Target, a CHAD domain-containing protein from Vibrio: MASLAYQAHCAVVRNSLERTKQYDLLKNDIELVTFANQKIADQFRKVNNSQRKISPASKDDVIHTLRIKCKALRYLLECFSALYPAQQHKENVQQLKLLQDKLGNFNDTSTQIAFFTQLRKDKRYNKPDRQVLKSLIKQIKQAHEQSRQSTLLRLKSFDSFINDASTLEIYR

Starting minibinder, 67 residues: MSEEEDIEEREEKVEILEKLMREIIKRVVDKAFEELHEGRMSEEELKEYVLKAWEQLTRAARAALRL

Computed backbone of the complex, before any changes:
């Protein structure tokens, strides 16, 4: 559910950029490219700093912080995609998407745990039904821990990608 | 309309949609317990039914926002 808000924000920004770029092509291209390079490079740095802090012992909110930063980076890459060589930029977006898929699964199960934990407290449910909800929550918690391990594994590959010297070359 | 106003409007739509989805899931859970109590659904089927409904509503919400 949180990812829907970020995706909606990206669509609004993309539409605004598409609407204006034809009117200011010559003068604003240099300023736009300089702005985009700086914002993308800065956001890559923020993502790298956040992902490097994650360990098997990390609390959920550290992982959720990385998810938020990856969404911001994804918005920037999608909004400015027309400025960059399509093949390398698309590869960078794909690497980010692979990590975002894992972070999304982790967030989905975290959201489910919070929702059903609160639902279980509702007076509408008698004691036997609350035990069924407790069993459901236990099943979701197991999936949540599996998603944590999957995320940690993906981060090993992502660390290699984001720290490769060539990854940011096109954003200079 | 400014970019900030467009973003604010979409955020309001997402908040409304999330509240609606929470209410729908509560109704799905209530229906699943009715089926369980009437012997038409097992505990395992109830859990699967609820989680599948969650997945379907999330997919529908993304489609409704054209994302």

The site was a mostly helical surface. The binder's two helices initially covered target F115, F116, L119, Y125, V132, L133 and L136, with polar contacts to R124, D129 and S135 around them. Residues numbered above 67 always belong to the target, and lower numbers are the binder's unless marked otherwise. Every structure and outcome here reflects how a structure prediction model saw the interface, and none was measured in a lab.

## Mutant 1: E3F, V14M, F33V, H37R

E3 grazed target V12, and V14 rested on target L4. On the first helix, F33 packed against Y125, D129, V132 and L133, while H37 hydrogen-bonded to D129.

The score was about level, so the starting design remained the parent sequence. In a shifted pose, V33 lost V132 and L133, and M14 had no steady partner. However, F3 reached Y75 and L76, and R37 formed a salt bridge with D129 and a hydrogen bond to the R124 backbone. Gains and losses may have cancelled.

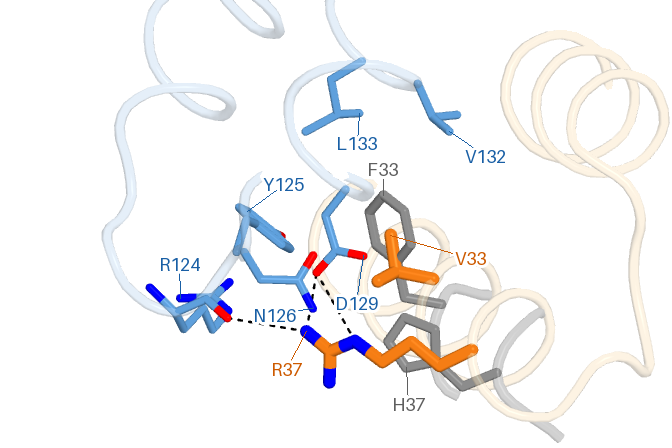
F33V and H37R near target R124, Y125, D129, V132 and L133, with old side chains gray, new ones orange and target residues blue. Each close-up shows one of several predicted models, with close polar atoms joined by dashes; some don't hold up in repeat predictions, and the text doesn't count them.

## Mutant 2: V14E, T58R, L67W

V14 lay against target L4, whereas T58 on the second helix and the terminal L67 had no steady contacts.

This mutant was superior by the score and became the parent sequence. The pose moved, R58 formed a salt bridge with D108, and K26 gained packing on F115. E14 and W67 found no lasting partners. Arginine reaching a carboxylate that threonine could not was the likeliest explanation, though it was not tested alone.

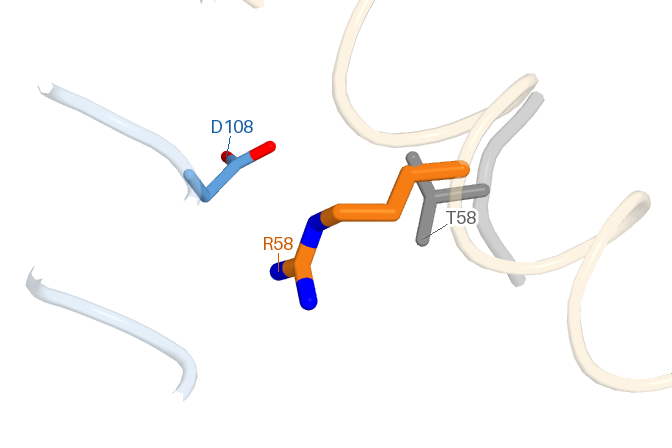
T58R beside target D108.

## Mutant 3: E3Q, E43D, K47P, W54E

E3 was free. Along the second helix, E43 touched V132, K47 hydrogen-bonded to S135 and packed on L136, and W54 covered T111, Q112, F115 and F116 while hydrogen-bonding to D108.

These replacements were expected to reduce affinity sharply and were dropped. No reliable pose emerged. Proline probably disrupted the helix, and W54E put a negative charge beside D108 in place of a large aromatic surface. Either could have been enough.

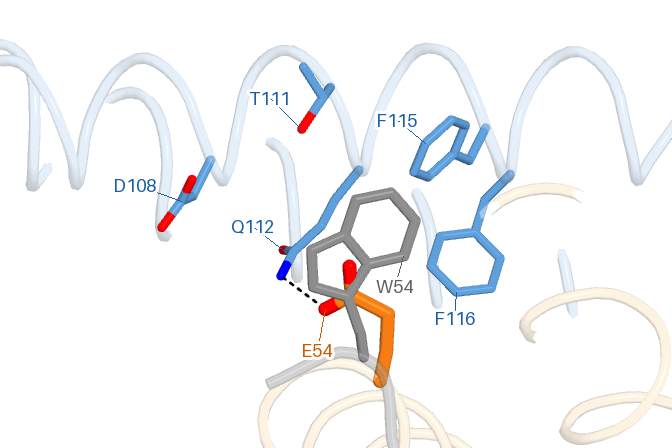
W54E with target D108, T111, Q112, F115 and F116.

## Mutant 4: F33N, H37N, K47L, L51M

F33 and H37 met the target around D129, K47 lay along S135 and L136, and L51 packed on L136 and I140.

The result was far inferior by the score, and the parent sequence stayed. The model could not place the binder with confidence. A polar asparagine in the largely hydrophobic seat of F33 was one plausible cause, but the other replacements could not be cleared.

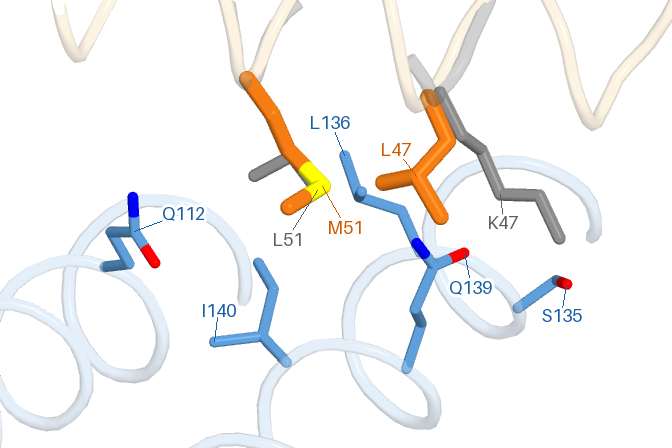
K47L and L51M, laid onto the parent's pose, near target S135, L136, Q139 and I140.

## Mutant 5: D6S, I7F

Neither D6 nor I7, where the N-terminal loop entered the first helix, held a steady contact.

The pair was expected to enhance affinity and was carried forward. In the new pose, F7 packed on K71, A72 and Y75 and made a backbone hydrogen bond to target Q7, while S6 only brushed the surface. The E5 backbone bonded to Y75, and salt bridges joined R10 to E78 and E11 to K71. The ring apparently anchored a second patch, although losing the D6 charge may also have helped.

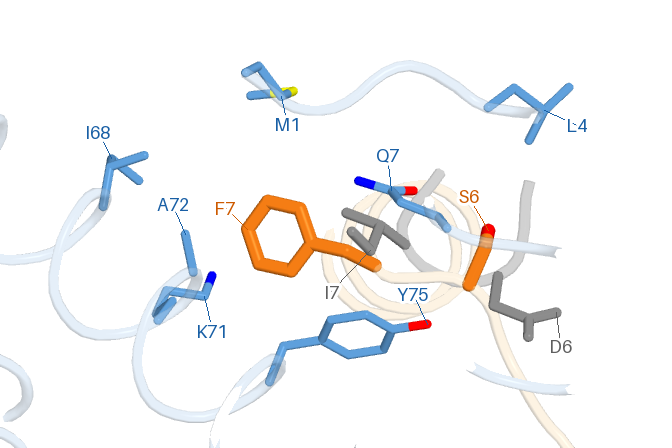
I7F and D6S near target Q7, K71, A72 and Y75, with the old binder laid onto the new pose.

## Mutant 6: R10F, L51V

R10 lay on Y75 and paired with E78, and L51 contacted L136 and I140.

By the score this mutant was far inferior, and it was discarded. The binder shifted, F10 moved to target Y6, and V51 scarcely reached L136. The E5 bond to Y75 and the W54 bond to D108 also disappeared. Losing a charge pair in one patch and shortening a hydrophobic side chain in the other probably weakened both.

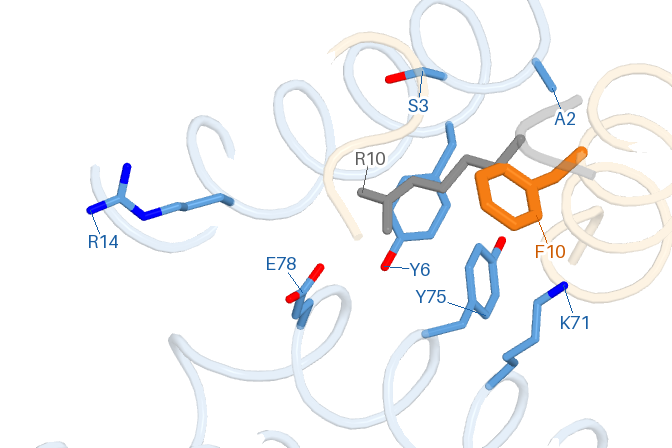
R10F near target Y6, Y75 and E78.

## Mutant 7: F7H, E14Y, R58K

F7 sat on K71, A72 and Y75. In this parent sequence, E14 formed salt bridges with target R67 and K71, and R58 engaged both N105 and D108.

Affinity was expected to fall, so none of these was kept. The pose changed, with H7 moving to target A5, Y14 holding nothing and R10 losing E78. K58 retained the D108 salt bridge but not the N105 hydrogen bond. The loosened N-terminal patch seemed the main cost.

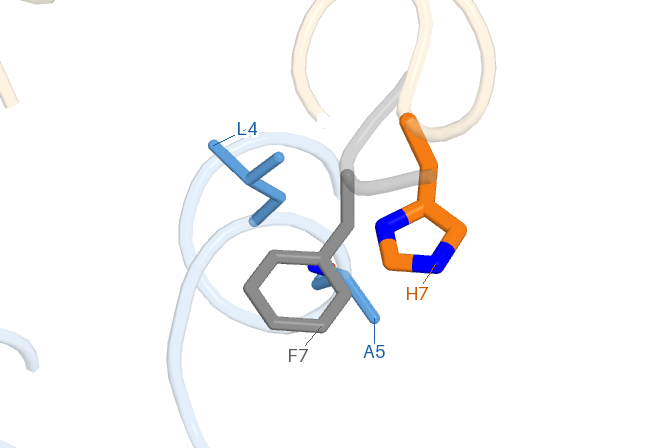
F7H near target L4 and A5, with the old binder laid onto the new pose.

## Mutant 8: E4A, R22Q, I25P, R58Q

E4 touched target A11, R22 packed on F115, I25 covered F115 and F116, and R58 bonded to N105 and D108.

A large reduction in affinity was expected, and the parent sequence was retained. A4 lost its contact, Q22 and P25 touched only F115, and neutral Q58 lay on D108 without a salt bridge. R62 picked up that pairing, but F7 left its patch as the pose shifted. Proline may have distorted the helix linking the two patches.

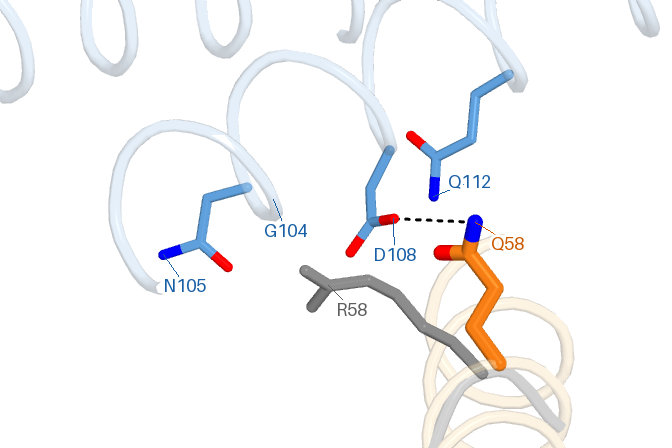
R58Q with target G104, N105, D108 and Q112.

## Mutant 9: E4R, F7H

E4 rested against target A11, and F7 against K71, A72 and Y75.

This mutant proved inferior by the score and was set aside. R4 made only glancing contacts. H7 touched target Q7 and Y75 but no longer K71 or A72, and the polar contacts of E5, R10 and E11 were lost. As in mutant 7, the smaller, more polar ring seemed a poorer anchor.

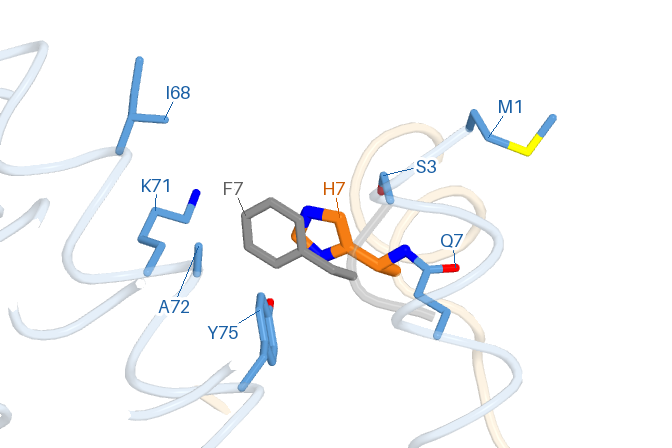
F7H near target Q7, K71, A72 and Y75.

## Mutant 10: E5I, V29Y

E5 bonded to Y75 through its backbone, and V29, on the first helix, packed on L119 and Y125.

The score marked this pair as far inferior, so it was not adopted. I5 preserved the backbone bond. Y29 additionally reached L133, but the pose shifted, F33 lost Y125 and L133, and K26 lost F115. The tyrosine probably crowded out its neighbor in a space suited to valine.

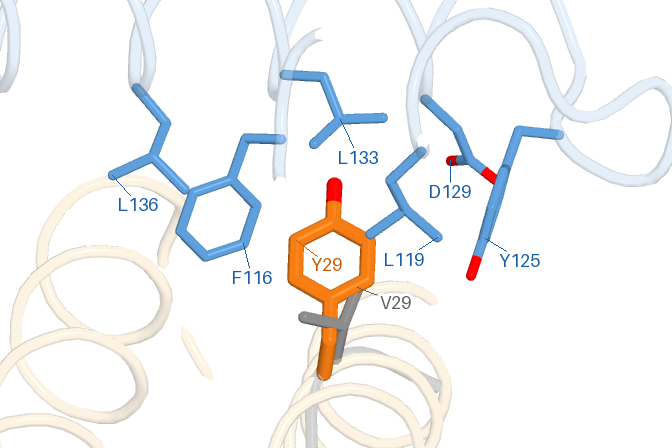
V29Y among target L119, Y125 and L133.

## Mutant 11: D30A, L36Q, K47A

D30 formed a salt bridge with R124 and a hydrogen bond with Y125. L36 skimmed V132, and K47 contacted S135 and L136.

The replacements were expected to reduce affinity and were left behind. A30 lost both partners, Q36 remained marginal, and A47 only brushed L136 and Q139. Alanine could supply neither the carboxylate at 30 nor the reach at 47, and both losses may have mattered.

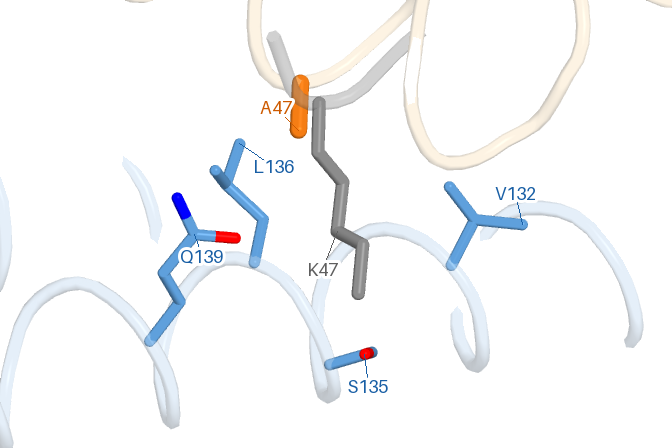
K47A near target V132, S135, L136 and Q139.

## Mutant 12: E4R, F7S, F33H

E4 contacted target A11, F7 occupied the Y75 patch, and F33 lay among Y125, D129, V132 and L133.

Expected affinity dropped steeply, leaving the parent sequence in place. There was no dependable pose to inspect. Making both phenylalanines polar presumably removed a hydrophobic anchor from each patch.

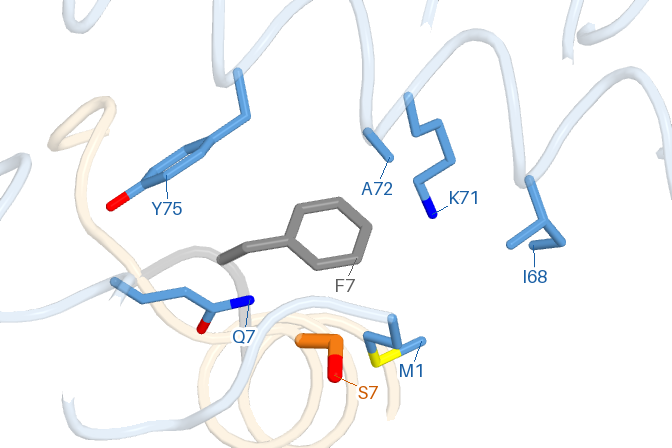
F7S, laid onto the parent's pose, near target K71, A72 and Y75.

## Mutant 13: E4D, K26E, H37F

E4 touched target A11, K26 packed on F115, and H37 hydrogen-bonded to D129.

This combination was far inferior by the score and was rejected. It gave no trustworthy pose. K26E reversed a charge and shortened the side chain lying on F115, but these modest contacts did not readily explain so large a loss.

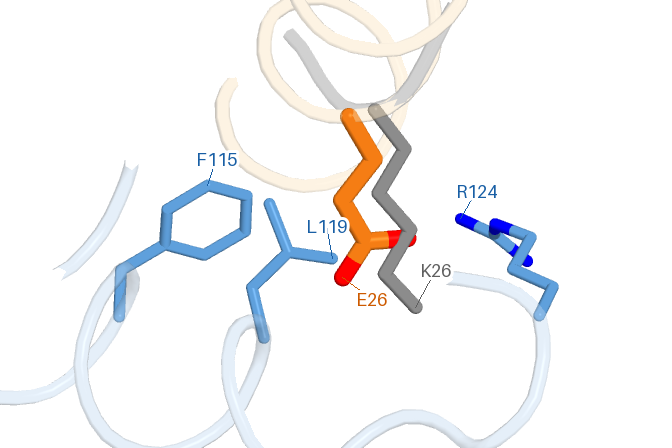
K26E, laid onto the parent's pose, near target F115, L119 and R124.

## Mutant 14: E3M, E11M, E15R, K47I

E3 grazed target N15, E11 paired with K71, and E15 was free. K47 packed on S135 and L136, with a hydrogen bond to the serine.

An enhancement in affinity was expected, and this mutant became the parent sequence. I47 kept the packing without the hydrogen bond, M11 only brushed I68 and K71, and M3 and R15 had no steady partners. The contacts did not explain the gain. Isoleucine may have suited L136, or removing glutamates may have improved the charge balance.

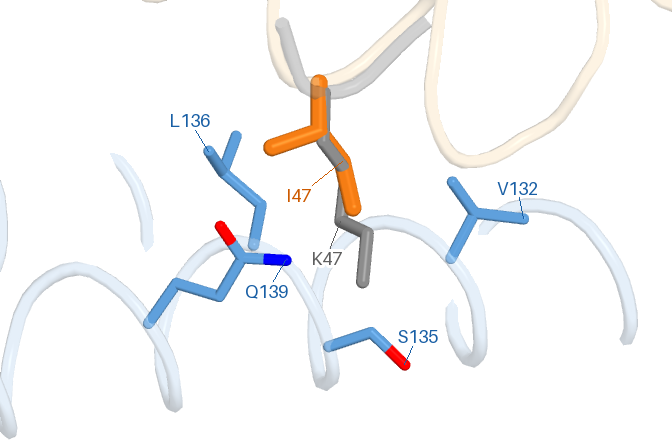
K47I beside target V132, S135, L136 and Q139.

## Mutant 15: F33H, L36A, L46W, I47V

F33 packed between Y125, D129, V132 and L133. L36 lightly touched V132, L46 packed on it, and I47 lay on S135 and L136.

The mutant came out far inferior by the score and went no further. No confident placement was found. A polar residue at 33 had again accompanied a collapse, though bulky W46 could also have crowded V132.

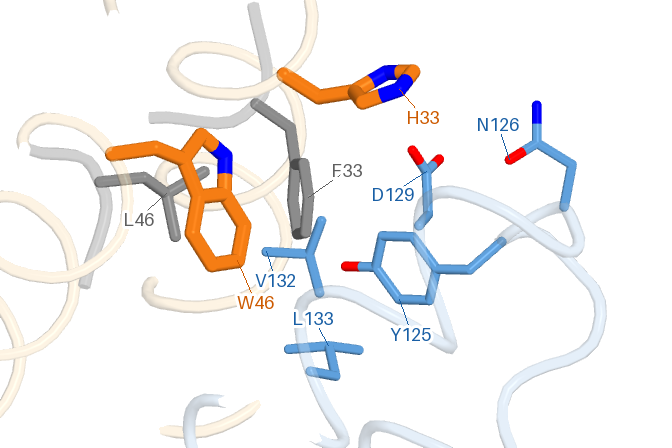
F33H and L46W near target Y125, D129, V132 and L133.

## Mutant 16: R22K, H37F

R22 packed on F115, and H37 supplied a hydrogen bond to D129.

Expected affinity was essentially unchanged, so the parent sequence stood. K22 still lay on F115, while F37 had no stable contact. The D129 bond therefore looked dispensable, which pointed toward K26E or E4D as the problem in mutant 13.

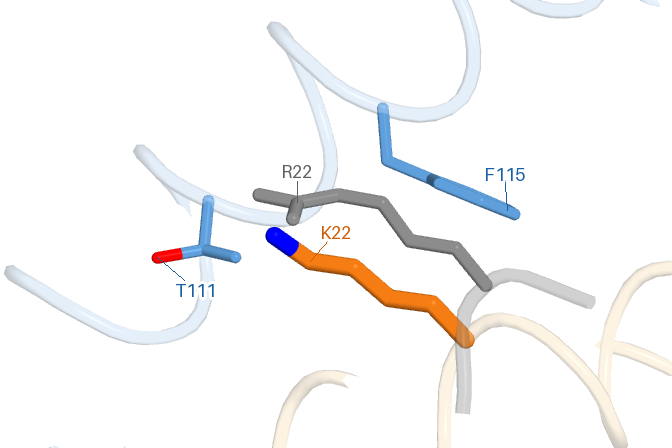
R22K near target T111 and F115.

## Mutant 17: R22K, F33L, H37F

R22 lay on F115, F33 on Y125, D129, V132 and L133, and H37 bonded to D129.

The score was comparable to that of the parent sequence, which was kept. K22 held F115, L33 retained all its packing except on L133, and F37 now packed on P128, D129 and V132. Since only F33L separated this from mutant 16, position 33 appeared to accept a nonaromatic hydrophobe, at least beside F37.

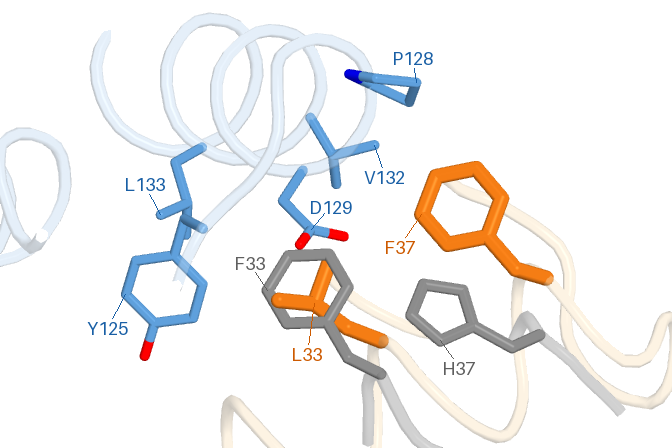
F33L and H37F with target Y125, P128, D129, V132 and L133.

## What the predictions favored

The best design was mutant 14, which also carried the replacements of mutants 2 and 5. It was far superior to the start by the score, with a confidently predicted interface.

Final sequence: MSMEESFEERMEKERILEKLMREIIKRVVDKAFEELHEGRMSEEELIEYVLKAWEQLRRAARAALRW

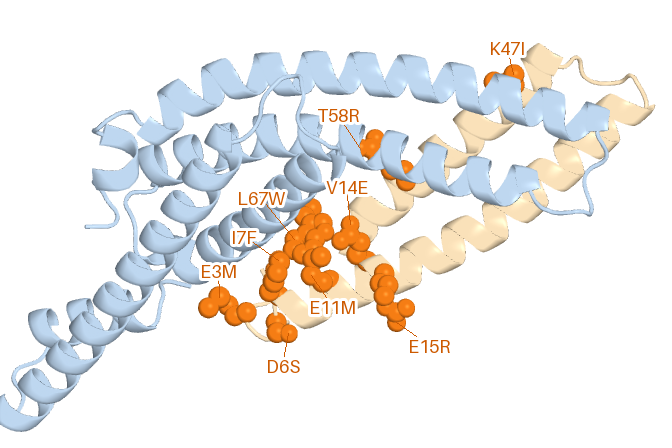
The whole final complex, with the target pale blue, the binder pale orange and side chains that differ from the start as orange spheres.

The predictions favored a binder spanning two patches. In the main one, I25, V50 and W54 covered target F116, with R22 and K26 lying along F115. Position 29 suited a compact hydrophobe, and leucine at 51 reached L136 and I140. Position 33 tolerated valine or leucine in place of phenylalanine, whereas asparagine and histidine appeared only in far inferior mutants. Lysine and isoleucine both served at 47, but hydrophobicity alone was no guarantee, since leucine and valine there came in far inferior combinations. Position 37 was permissive.

The second patch favored phenylalanine at 7 against target K71, A72 and Y75. Complementary charges surrounded the packing: R10 with E78, E14 with target R67 and K71, D30 with R124, R58 with D108, and R62 with D101.

Most of these preferences were inferred from combined replacements. With that caveat, the predictions argued against prolines within the helices, polar residues at 7, 33 or 54, extra bulk at 29, and removing the charges at 10, 30 or 58.